Researcher: The target is a phage head completion protein from Eubacteriales.

Target sequence: MSAIIRNFKPYTLQKRTKKQNKSGQWVYDWEDVKTIDIAIYPANYTILTSANQKYAESTNTGLTPEKDIKAEINRIYVNDNEVYEITFSNPIGKFTQLYLKQVIFNG

Starting minibinder: DEIERLAKELRELLEQLDEEYEEIRQAFLQQANQLAQQNSEEAIYQLSGNIDIVKAILEEQRERRSQ

Modeller: All structures and changes in binding here are computed predictions, and none is a measurement.

Researcher: Take F28E/N50D/R64W. Binder F28 packs on target L63 and I92, N50 grazes target N90, I92 and Q97, and R64 lies against the target's like-charged R6. Is this mutant predicted to out-bind the starting design, our reference?

Modeller: No, it falls far short, with no reliable pose. Two new acids near the greasy target I92 may be costly, but no single swap can be blamed.

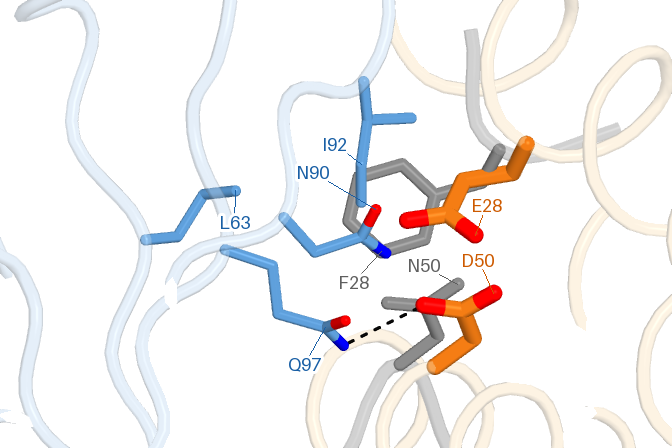
N50D and F28E near target L63, N90, I92 and Q97, with old side chains gray, new ones orange and target residues blue. Dashes in these pictures mark polar contacts in a single prediction; a bond that most other predictions lack is treated as absent in the text.

Researcher: Binder D52 rests on target N44 and hydrogen-bonds to it. Should D52Q be predicted to bind worse than the reference?

Modeller: No, about the same, so D52 stays. Glutamine still rests on N44 but bonds to target T61 and the P42 backbone instead, plausibly an even trade.

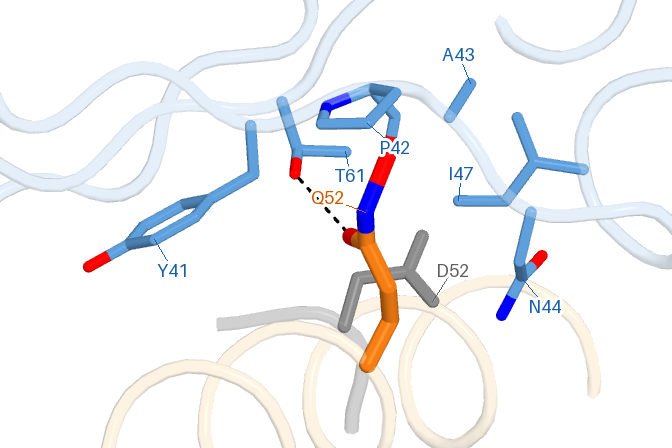
D52Q with target P42, N44 and T61.

Researcher: F28R/N50G changes the two binder residues beside target I92 again. Might we expect poorer binding?

Modeller: Yes, poorer binding is expected, and the placement is uncertain. Arginine brings charge to a nonpolar patch and glycine can loosen a helix, so either could contribute.

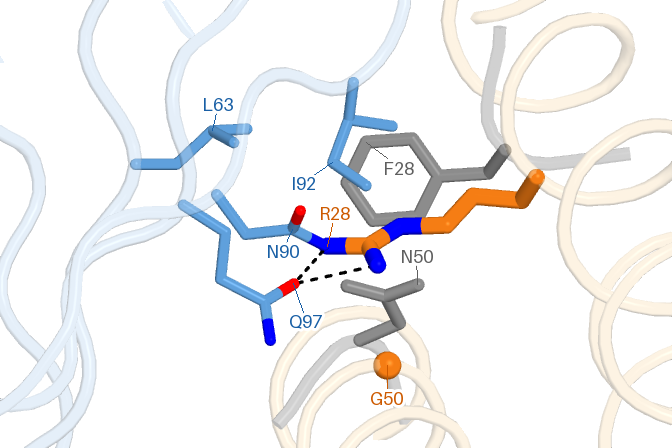
F28R and N50G with target L63, N90, I92 and Q97.

Researcher: Binder Y21 and E23 touch target I4, E23 forms a salt bridge with target K94, and F28 covers the L63 patch. Which way, if any, would Y21F/E23R/F28Y move predicted binding?

Modeller: Downward, with no trustworthy pose. Arginine would face a positive lysine, and tyrosine would add a hydroxyl to a greasy contact, though these are only inferences.

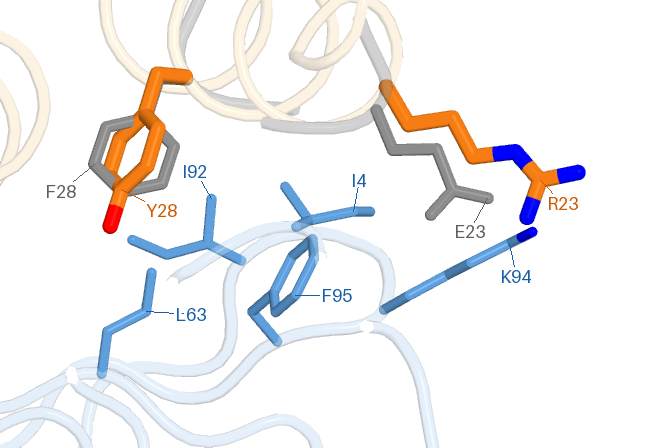
E23R and F28Y overlaid on the reference pose, with target I4, L63, I92 and K94.

Researcher: Binder Y45 packs on target S50, N52 and Y55 and hydrogen-bonds to the A51 and N52 backbone. Can E23N/F28L/Y45F, which also alters the K94 and L63 contacts, out-bind the reference in the model?

Modeller: No, it is far weaker and cannot be placed reliably. It removes a charge, a ring and a hydroxyl together, and any of them may matter.

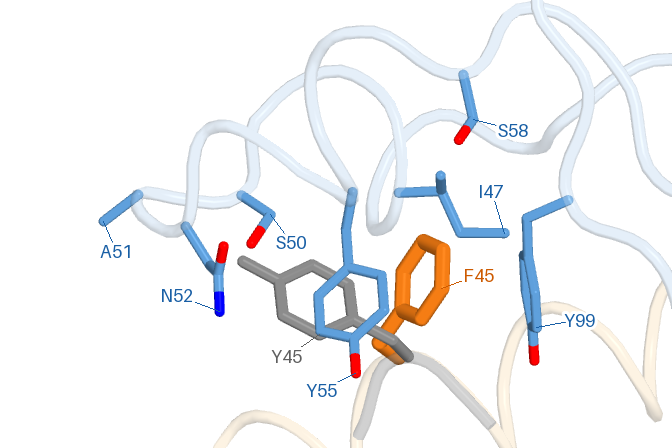
Y45F with target S50, A51, N52 and Y55.

Researcher: Y45N/N50F/A56D replaces that tyrosine, the binder asparagine near target I92, and the alanine against target Y41. Should its predicted binding be worse?

Modeller: Yes, worse than the reference, and its pose is unclear. Losing the large ring or pressing an acid against Y41 might explain it.

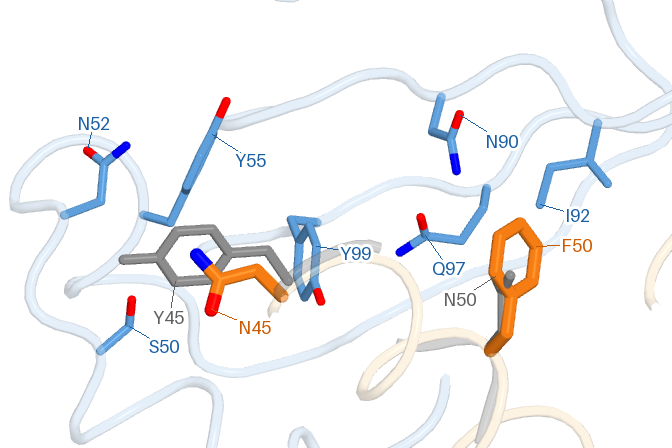
Y45N and N50F overlaid on the reference pose, with target Y55, N90, I92 and Q97.

Researcher: Binder Y21 sits in a loop against target I4. Might Y21S be expected to bind more poorly?

Modeller: No, binding should be similar, and Y21 is kept. Serine makes no lasting target contact, which suggests the ring is dispensable here.

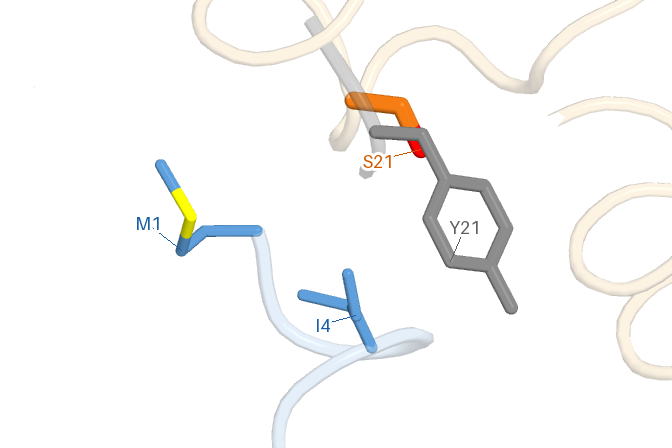
Y21S with target M1 and I4.

Researcher: Binder E23 pairs with target K94, E42 touches target F88, and I53 packs on target Y41, T61, G62 and L63. Where would E23K/E42F/I53V take predicted binding?

Modeller: Steeply downward, leaving no credible pose. Lysine could repel K94 and valine could underfill the isoleucine's site, but their effects cannot be separated from that of E42F.

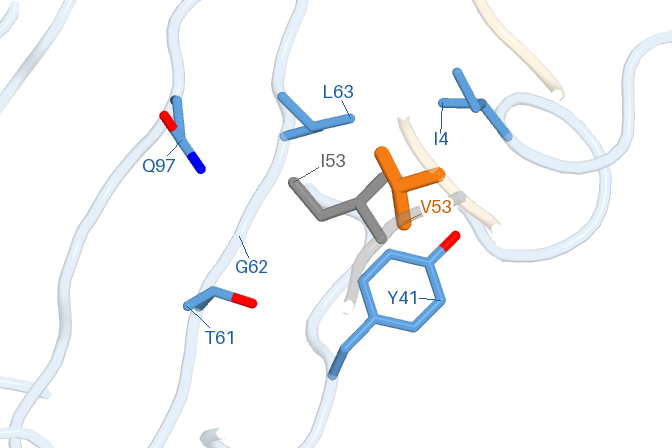
I53V with target Y41, T61, G62 and L63.

Researcher: Binder R64 lies against another arginine, target R6. Is R64M predicted to beat the reference?

Modeller: No, it ties, so R64 remains. Methionine rests on R6 without the repulsion, but binder Q46 loses its hold on target N90, perhaps offsetting any benefit.

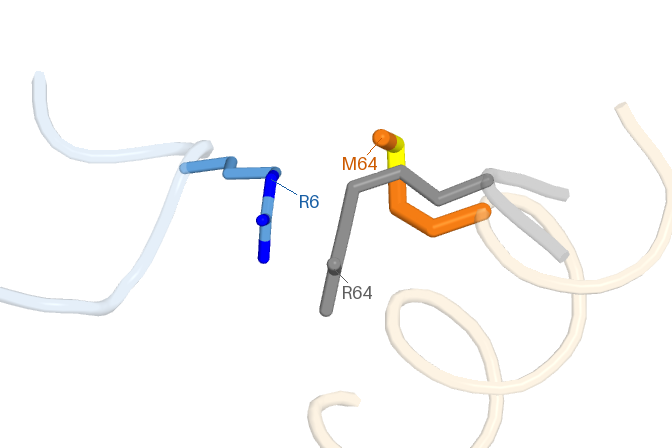
R64M beside target R6.

Researcher: Binder I24 packs on target I5 and F95, and E42 on target F88. In deciding what to keep, should we expect I24K/E42L to bind worse?

Modeller: Yes, far worse, with no dependable pose. A lysine between two hydrophobic residues is a plausible cause, although E42L may share responsibility.

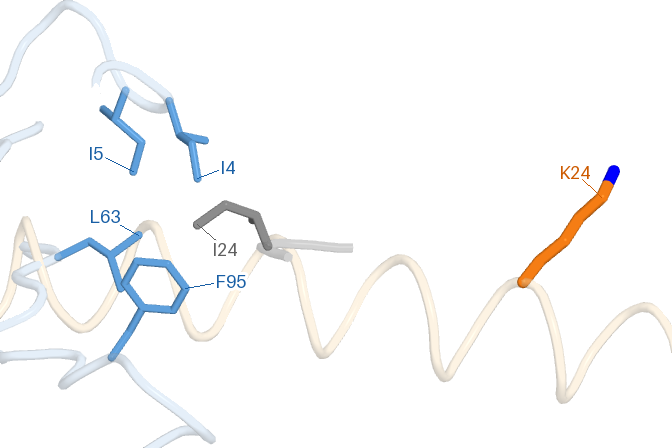
I24K overlaid on the reference pose, with target I5, L63 and F95.

Researcher: Binder F28 and Q31 both touch target I92, and Q31 hydrogen-bonds to target N90 and the P91 backbone. Might F28L/Q31V be expected to bind more poorly?

Modeller: Yes, much more poorly, and its position is unresolved. Both replacements are nonpolar but smaller, so this patch may need reach and shape as well as greasiness.

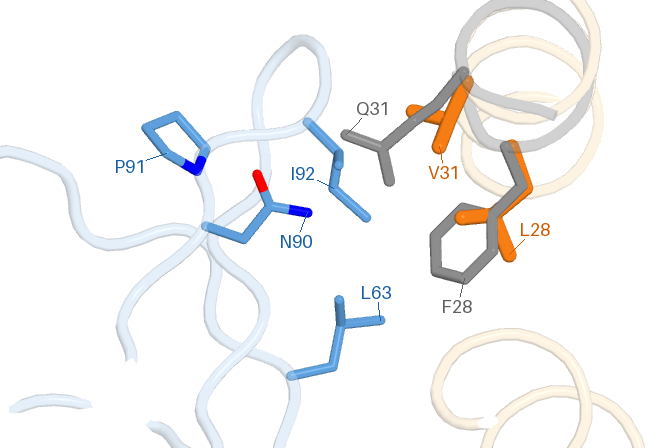
Q31V and F28L with target L63, N90, P91 and I92.

Researcher: Back to binder D52 and its hydrogen bonds with target N44. In what direction, if any, would D52E move predicted binding?

Modeller: Upward, making it the new reference. Glutamate rests on N44 without those bonds, while binder E60 gains one to target Y41. The contacts do not clearly explain the gain. Since the similarly sized glutamine only tied, length and charge may matter together.

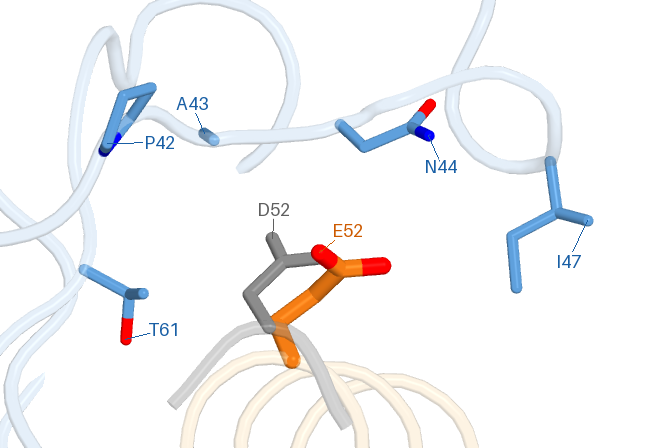
D52E with target P42, N44 and T61.

Researcher: Binder G49 hydrogen-bonds through its backbone to target Y99. Can G49S out-bind this reference in the predictions?

Modeller: No, it ties and is set aside. Serine touches target I47 instead, and binder Q31 trades its bonds to target N90 and P91 for one to Q97. There seems to be room for a small side chain.

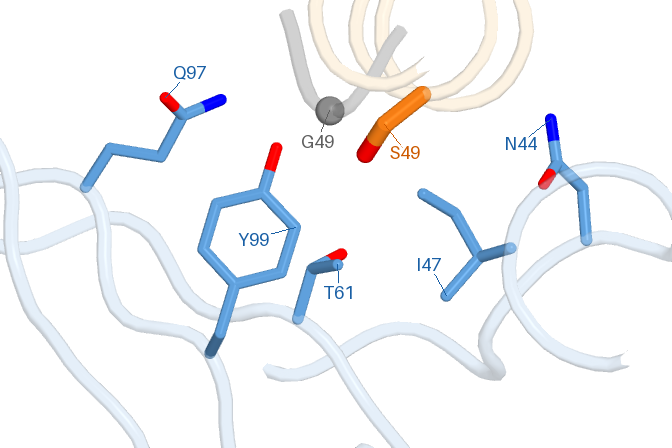
G49S with target I47, Q97 and Y99.

Researcher: Binder Y21 now touches target A3, Y45 packs on target L48, N52 and Y55, and G49 bonds to target Y99. Should we expect Y21L/Y45E/G49S to bind worse?

Modeller: Yes, worse than the reference. Leucine touches target I4 and serine bonds to Y99, but glutamate only skims the tyrosine's site. Earlier single swaps at 21 and 49 were neutral, so Y45E is the likeliest cause.

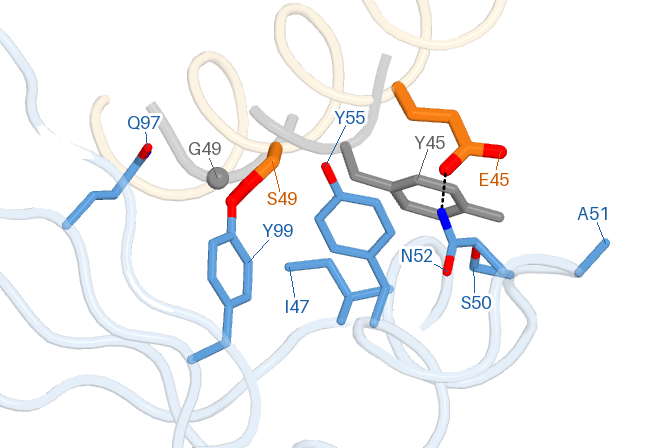
Y45E and G49S with target S50, N52, Y55 and Y99.

Researcher: Binder Q46 packs on target F88 and bonds to N90, A56 touches target Y41, and E60 bonds to target N7 and Y41. Might Q46L/A56Y/E60D be expected to bind more poorly?

Modeller: No, it should bind better, and it becomes the reference. Leucine packs on target F88, N90 and Y99. Tyrosine covers target Y41 and P42 and bonds to the P42 backbone, while aspartate only brushes target I5 and R6. Fuller packing against aromatic residues probably helps, though the credit belongs to the set.

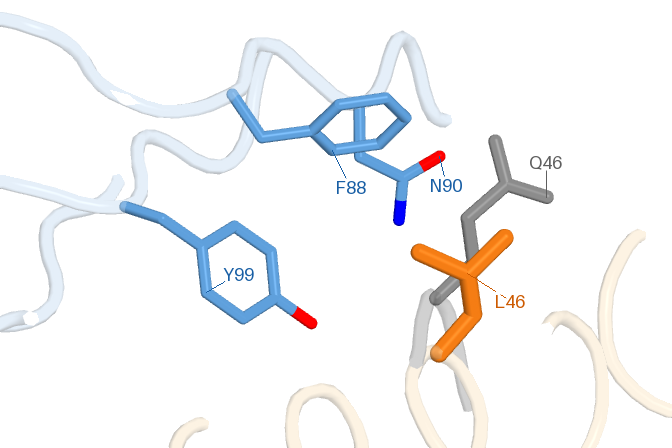
Q46L with target F88, N90 and Y99.

Researcher: Binder E52 rests on target N44, Y56 covers target Y41 and P42, and D60 grazes target R6. Which way would E52Q/Y56L/D60E move predicted binding?

Modeller: Sharply downward. Glutamine bonds to the P42 backbone and glutamate rests on R6, but leucine keeps only the Y41 contact. Binder I53 also loses touch with target Y41 and T61, so this stretch of helix may sit less snugly.

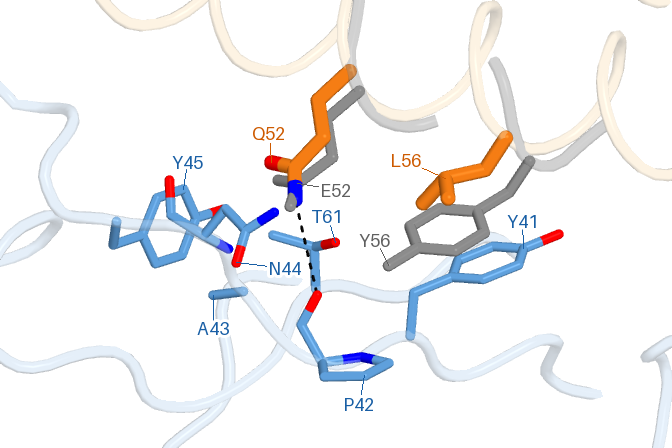
E52Q and Y56L with target Y41, P42, N44 and T61.

Researcher: Binder E20 lightly touches target A3, and N50 now hydrogen-bonds to target N90. Is E20P/N50L predicted to out-bind the reference?

Modeller: Yes, and both swaps are carried forward. Proline packs on target I4 and may steady the binder's loop, while leucine packs on target I92 and Q97. Both add nonpolar contact, and neither is tested alone.

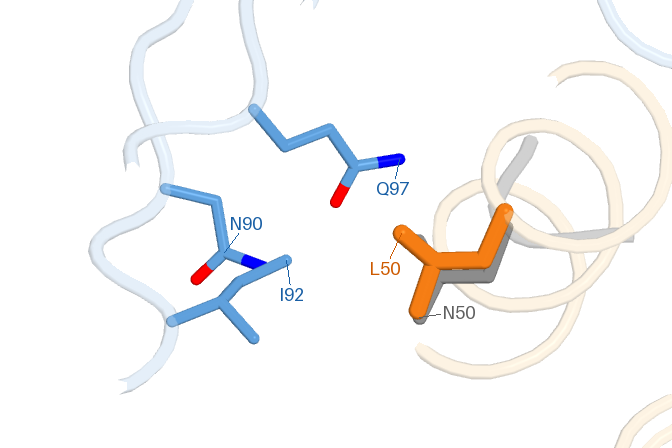
N50L with target N90, I92 and Q97.

Researcher: Which design comes out best overall?

Modeller: That last mutant, which carries E20P/Q46L/N50L/D52E/A56Y/E60D. It is predicted to bind far better than the start, with a confidently modelled interface.

Final sequence: DEIERLAKELRELLEQLDEPYEEIRQAFLQQANQLAQQNSEEAIYLLSGLIEIVKYILEDQRERRSQ

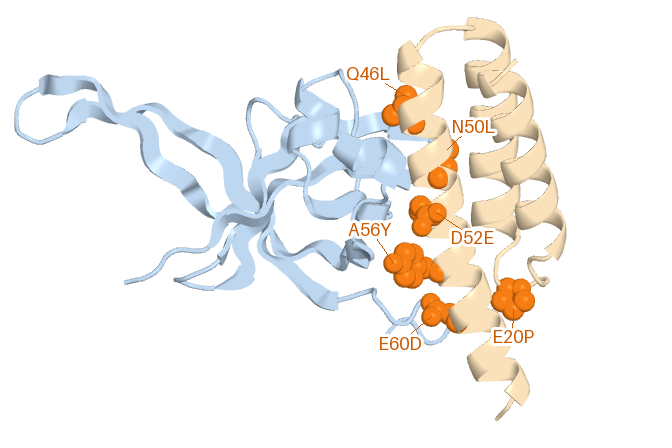
The whole final complex, with the target pale blue, the binder pale orange and side chains that differ from the start as orange spheres.

Researcher: What does this target want from a binder?

Modeller: The predictions favor well-fitted hydrophobic side chains from two helices. Binder I24, F28, L50 and I53 cover the target surface around I5, L63, I92 and F95, with P20 against target I4 at the edge. Binder Y45 and L46 meet the region of target Y55, F88 and Y99, and Y56 lies over target Y41 and P42.

Around that core, they favor glutamate at binder 52 beside target N44, the one gain traced to a single swap. The final model also pairs binder acids E23, E42 and D60 with target K94, K54 and R6. Binder positions 21, 49 and 64 each tolerate the one substitution tried alone.

The predictions argue against charge at binder 24 or 28, positive residues facing target K94, and smaller side chains at binder 28, 31, 45, 53 or 56. Those warnings come from combined swaps, so each is tentative for any one position.